Editing a minibinder against the Opitutae chaperone DnaJ

This site on the molecular chaperone DnaJ from Opitutae mixes aromatic and aliphatic side chains with charged and polar ones. A binder has to cover the oily surface without crowding it, while leaving nearby charges with water or a suitable partner. All structures and binding effects here are predicted in silico, not measured.

The target, possibly one domain of the protein: MKKSEIFLPKVAAKPGNMLFRFSLGQALYDEGETTSAIPHLKECANSREDWMLPRILLGKAMLADGQDANAKPILEAALQLAVEQDHDDPAKELRSILADF

The starting 78-residue minibinder: MSELAEDVVEALIDVLERNIDDPIAPKFAVDLARFNAEESGSEEIKEIYERLKRLRERYSGDPRRAAEEMLRYLRSLQ

Predicted structure:
Amino acid sequence: MKKSEIFLPKVAAKPGNMLFRFSLGQALYDEGETTSAIPHLKECANSREDWMLPRILLGKAMLADGQDANAKPILEAALQLAVEQDHDDPAKELRSILADF
Amino acid sequence: MSELAEDVVEALIDVLERNIDDPIAPKFAVDLARFNAEESGSEEIKEIYERLKRLRERYSGDPRRAAEEMLRYLRSLQ
Repeated sequence: MKKSEIFLPKVAAKPGNMLFRFSLGQALYDEGETTSAIPHLKECANSREDWMLPRILLGKAMLADGQDANAKPILEAALQLAVEQDHDDPAKELRSILADF
Repeated sequence: MSELAEDVVEALIDVLERNIDDPIAPKFAVDLARFNAEESGSEEIKEIYERLKRLRERYSGDPRRAAEEMLRYLRSLQ
């Protein structure tokens, strides 16, 4: 059973729960459903300014979906959060991704 | 344990399992538990958050170990 099928009803029951929405968005992304993942990850990112991981996944999903111009500022915001929050490995990955712009 | 708390535990396990190799995973689990405790007002979820927070602090130099201990704890609640 796909993980998105586990989390979809939880999101439907509690649409404001950003943990369930993130789990759905991540599952869709992992399953290759990048277009479907984007709105869920965007809601997660918009819910909190300091939440790094949905921004990383949103930017990656946008790149996979061919939305490079939209992905760039999101990945830049994620990098700023990674640096501010002292997360060296995410910061290194994000710098590598952004170097290709 | 309430149905909401059971669902939160399941989702936290999923996040930790999928991100076990990323040193950010413990912080992410703590943040997600905190968001849910704040939004729900649930004392059960607040206790889960506080326990995850303590595990992150205890194993702060070893994020893989922190995530593994968080999984052990969360699975014990199922």

The binder meets the target with its first two helices. Each candidate is compared with the parent, the best design so far, and edits always refer to the binder.

1. A11E/F35T is predicted to be severely damaging. In the parent, Ala11 of helix 1 sits against target Phe7, Leu19 and Phe20, and Phe35 of helix 2 rests on target Arg48. The candidate cannot be placed reliably. Burying a carboxylate among hydrophobic groups is a plausible cost, but the edits are not separated.

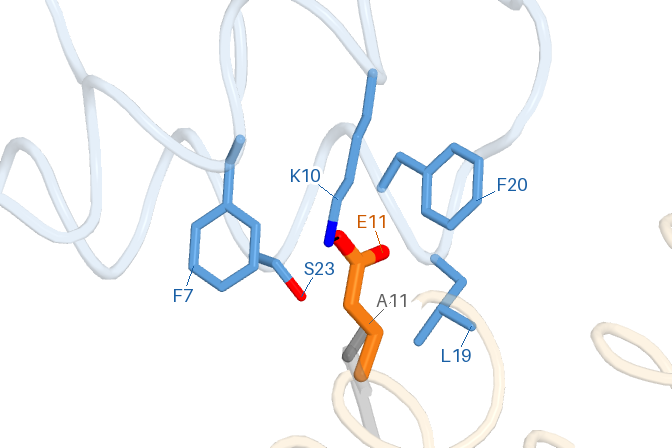
A11E near target Phe7, Leu19 and Phe20, with the old side chain gray, the new one orange and target residues blue. Each close-up shows one of several predicted models, with close polar atoms joined by dashes; only those that persist from model to model count as bonds in the text.

2. L12F underperforms in silico. Both leucine and phenylalanine at this helix 1 position touch target Leu19. The larger ring finds no new partner, and the contacts alone do not explain the loss.

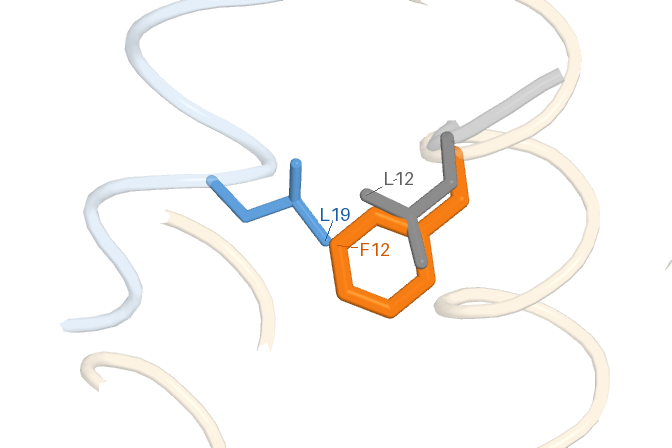
L12F beside target Leu19.

3. L4I/R18D is predicted to be strongly deleterious. In helix 1 of the parent, Leu4 lies against target Lys14 and Phe20, while Arg18 contacts target Gln26 and forms a salt bridge with Asp30. No dependable binding mode emerges. Aspartate could turn that attraction into repulsion, although L4I may also contribute.

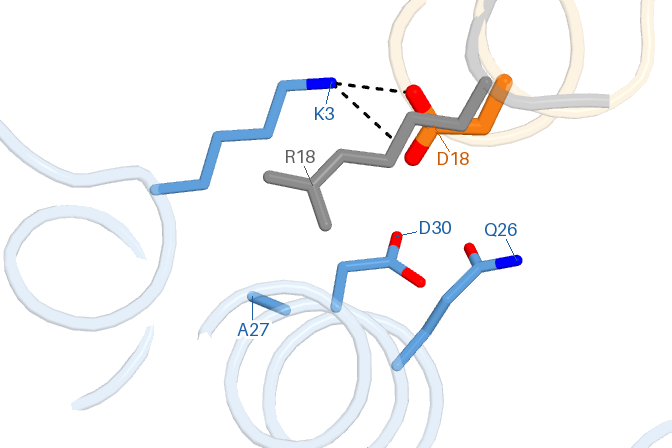
R18D with target Gln26 and Asp30.

4. A11F/E39Y underperforms badly in silico. A bulky ring replaces the methyl group facing target Phe7, Leu19 and Phe20, and another replaces Glu39 of helix 2, which only grazes target Gly16 and Asn17. The modelled complex is too uncertain to read. Crowding at position 11 is possible but unproven by this pair.

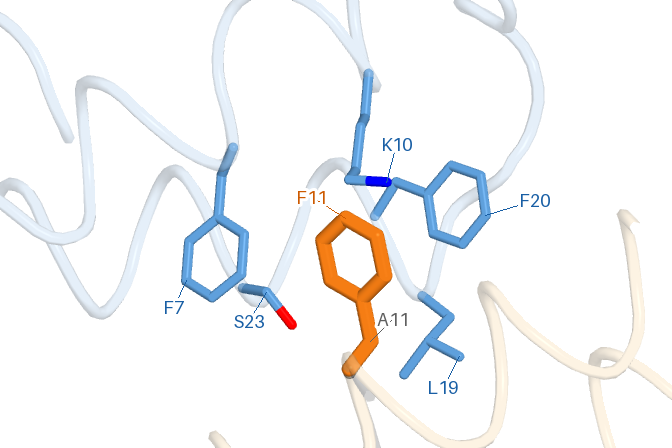
A11F among target Phe7, Leu19 and Phe20.

5. A11Q is predicted to be deleterious. Glutamine keeps target Leu19 and Phe20 and adds a hydrogen bond to Ser23, but gives up Phe7. Binder Leu4 also loses target Lys14 and Phe20. New salt bridges from helix 2 do not compensate, which suggests that close seating of helix 1 matters more than added polar bonds.

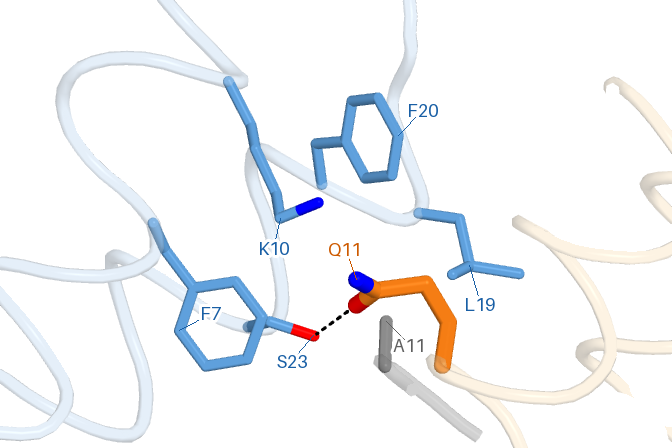
A11Q with target Phe7, Leu19, Phe20 and Ser23.

6. A11L is predicted to be highly damaging. Leucine reaches target Leu19 and Ser23 but loses Phe7 and Phe20, and binder Val8, Leu12 and Val15 each lose a hydrophobic contact. Since polar and nonpolar replacements both fare worse than alanine, the likely constraint is space.

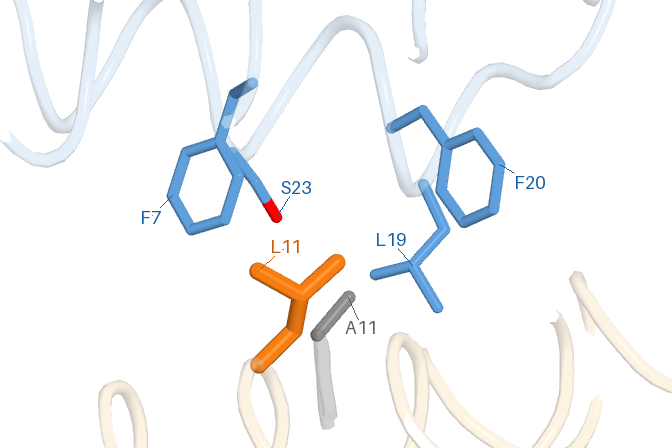
A11L with target Phe7, Leu19, Phe20 and Ser23.

7. V8I underperforms the parent in silico. Val8 in helix 1 touches target Phe20, and isoleucine keeps that contact while adding Leu19. The contacts give no reason for the decline, so a broader hydrophobic footprint need not mean a better design.

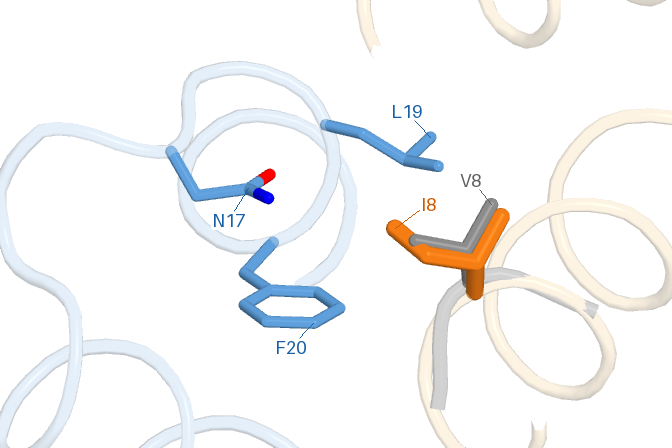
V8I near target Leu19 and Phe20.

8. L4E/S76E is predicted to be highly advantageous. Leu4 touched target Lys14 and Phe20, whereas Glu4 has no consistent partner, and position 76 in helix 4 has none before or after. The binder settles differently: Val15, Ile24 and Phe28 gain target Leu53, Pro90 and Ile56, respectively, while early helix 1 loses contacts with target Lys10 and Phe20. The benefit may be indirect and cannot be assigned to either edit. This candidate becomes the parent.

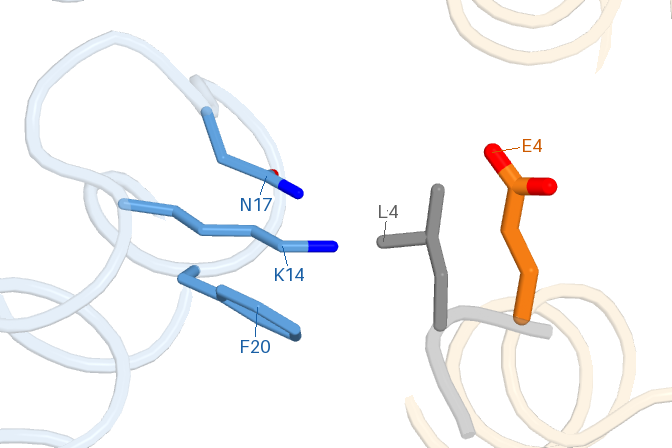
L4E near target Lys14 and Phe20.

9. With F28Y/D31S, the candidate underperforms sharply in silico. Phe28 in helix 2 lay against target Met52, Leu53 and Ile56, and tyrosine loses Ile56 as the binder moves. Ser31 gives up the faint contacts of Asp31 with target Asp50 and Gln85. A hydroxyl may suit this hydrophobic patch poorly, but either edit could be responsible.

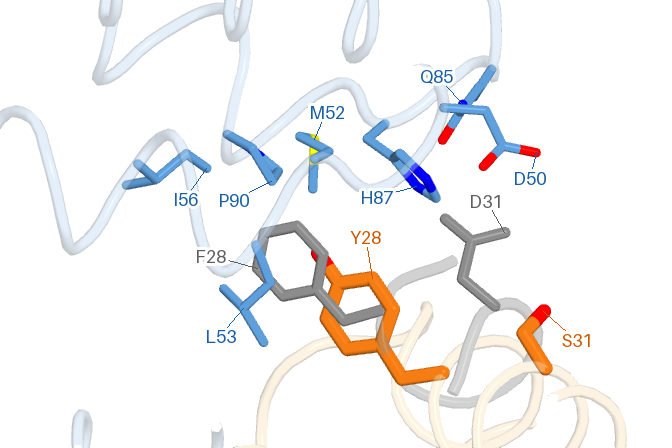
F28Y/D31S with target Asp50, Met52, Leu53, Ile56 and Gln85.

10. D14S is predicted to be strongly beneficial. Asp14 in helix 1 formed a salt bridge with target Lys3 and a hydrogen bond to Gln26. Serine drops the bridge, touches target Phe7 and makes a backbone hydrogen bond with Gln26. The binder repositions, so that Glu4 pairs with target Lys14, Asp7 regains Lys10 and Val8 regains Phe20, though some contacts farther along are lost. A small, uncharged residue may let helix 1 seat better. The new parent carries L4E/D14S/S76E.

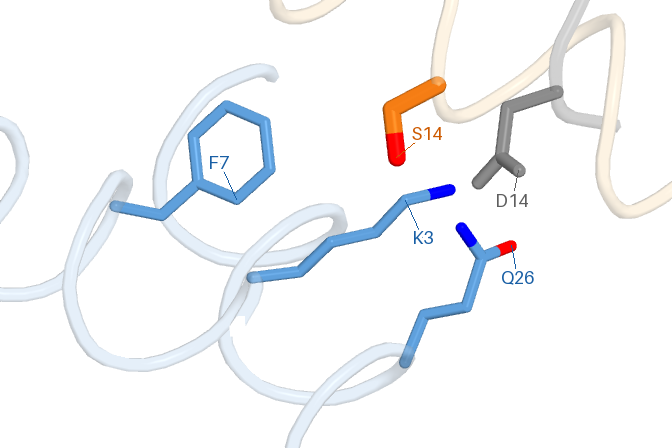
D14S with target Lys3, Phe7 and Gln26.

11. F35I is predicted to be tolerated, with no clear gain. Isoleucine touches target Arg48 and Trp51 just as phenylalanine does, so an aromatic ring appears unnecessary here. The parent keeps Phe35.

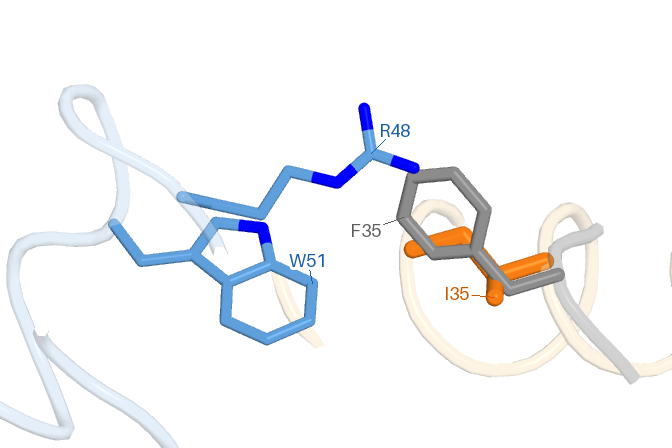
F35I beside target Arg48 and Trp51.

12. F28V underperforms by a wide margin in silico. In this parent, Phe28 spans target Phe22, Trp51, Leu53 and Pro54, while valine reaches only Leu53. Binder Asn19 and Ile24 also lose target Leu53. Hydrophobicity alone seems insufficient, and the patch probably needs the breadth of the ring.

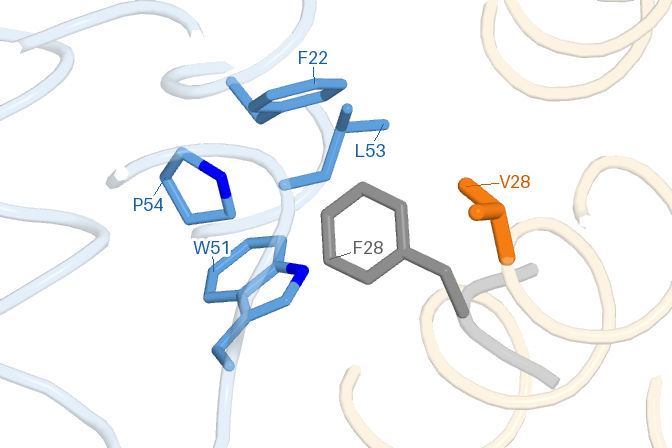
F28V with target Phe22, Trp51, Leu53 and Pro54.

13. E17Q/F35M is predicted to be neutral. Glu17 in helix 1 only brushed target Lys3, and glutamine makes no lasting contact. Met35 keeps target Trp51 and trades Arg48 for Met18, consistent with an adaptable nonpolar position. Neither edit is carried forward.

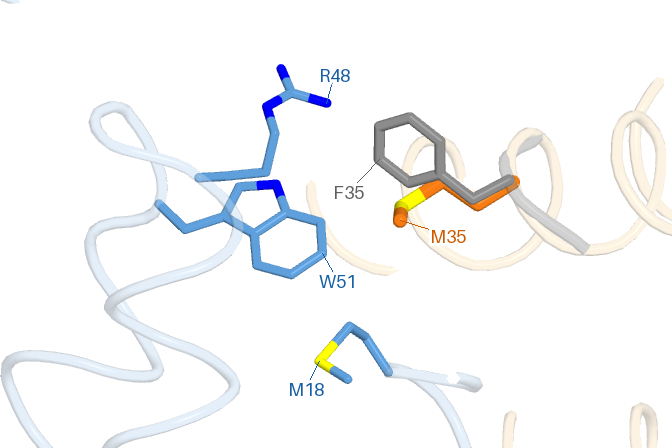
F35M with target Met18, Arg48 and Trp51.

14. I24A is predicted to be very damaging. Ile24 in helix 2 rests against target Met52, Leu53 and His87, whereas alanine touches only Pro90. The binder is displaced, and helix 1 loses contacts with target Lys10, Lys14 and Phe20. The larger side chain apparently helps orient the whole interface.

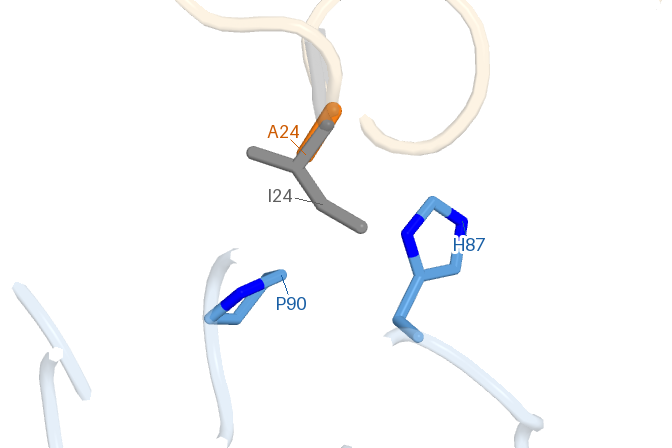
I24A with target His87 and Pro90, the old binder overlaid on the new pose.

15. N19H/F28S falls far short, underperforming the parent in silico. In helix 1, His19 preserves the hydrogen bond of asparagine to target Gln26 and its contact with Leu53. Ser28 merely skims Leu53, and binder Asp31 loses target Trp51. Given the F28V result, removing the ring is the likelier cause, and the effect of histidine remains unknown.

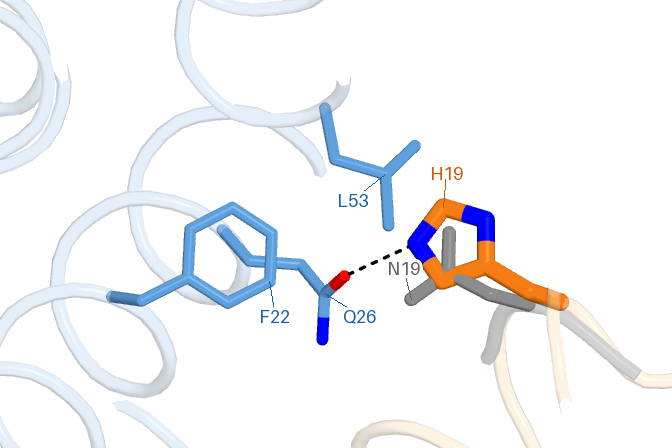
N19H with target Phe22, Gln26 and Leu53.

16. R18E/I24A is predicted to be markedly deleterious. Glu18 gains a salt bridge to target Lys3 but puts a negative charge beside Asp30, the former partner of arginine. Ala24 again exchanges target Met52, Leu53 and His87 for Pro90 as the binder moves. I24A alone causes a large loss, so the cost of reversing the charge is unresolved.

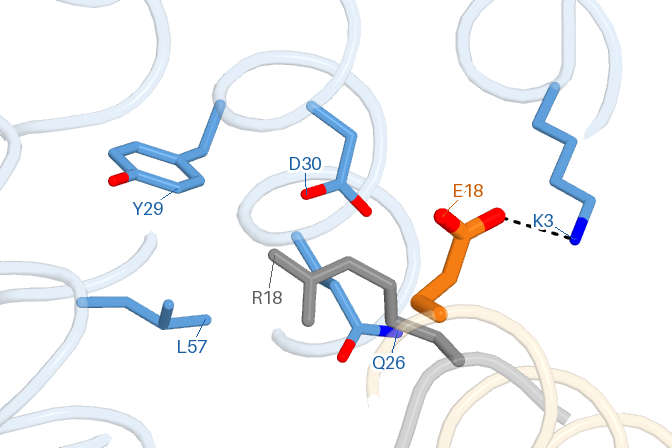
R18E with target Lys3, Gln26 and Asp30.

17. L12I/D31I underperforms heavily in silico. Ile12 retains target Leu19, but Ile31 loses the contact and hydrogen bond that Asp31 makes with target Trp51. Isoleucine has no polar side-chain group to supply that bond, a plausible explanation, though the branching of Ile12 could also matter.

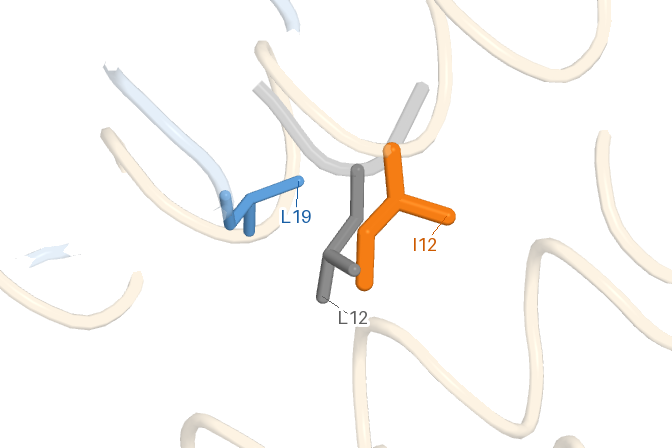
L12I beside target Leu19.

The best design is candidate 10, carrying L4E/D14S/S76E. It greatly outperforms the start in silico, and its interface is modelled with confidence.

Its sequence: MSEEAEDVVEALISVLERNIDDPIAPKFAVDLARFNAEESGSEEIKEIYERLKRLRERYSGDPRRAAEEMLRYLRELQ

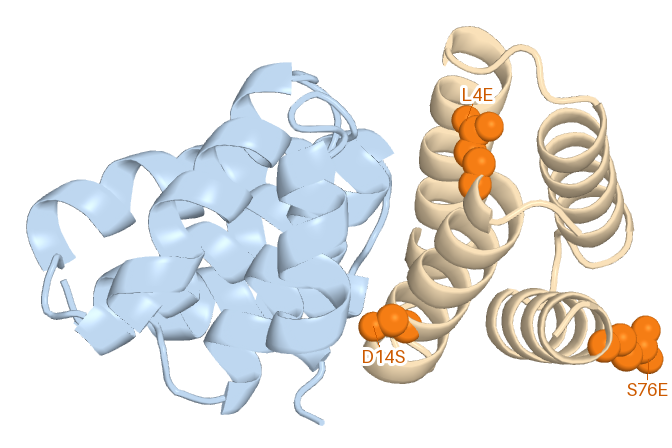
The final complex, with the target pale blue, the binder pale orange and side chains that differ from the start as orange spheres.

Against this target, the predictions favor small side chains where helix 1 passes target Phe7, Leu19 and Phe20: alanine at binder position 11 and serine at 14, with Val8 and Leu12 left unenlarged. Helix 2 needs more bulk, with Phe28 covering target Phe22, Trp51, Leu53 and Pro54, and Ile24 meeting Met52, Leu53 and His87. Binder position 35 accepts other sizeable nonpolar residues.

Around this core, the favored design pairs binder Glu4 with target Lys14, Asp7 and Glu10 with Lys10, Arg18 with Asp30, and Asp31 with Trp51. It also keeps Glu76, away from the interface. None of these polar residues is tested alone, so their individual value is less certain. Above all, the predictions argue against enlarging position 11, shrinking position 24 or 28, and accepting a new hydrogen bond or salt bridge at the expense of hydrophobic fit.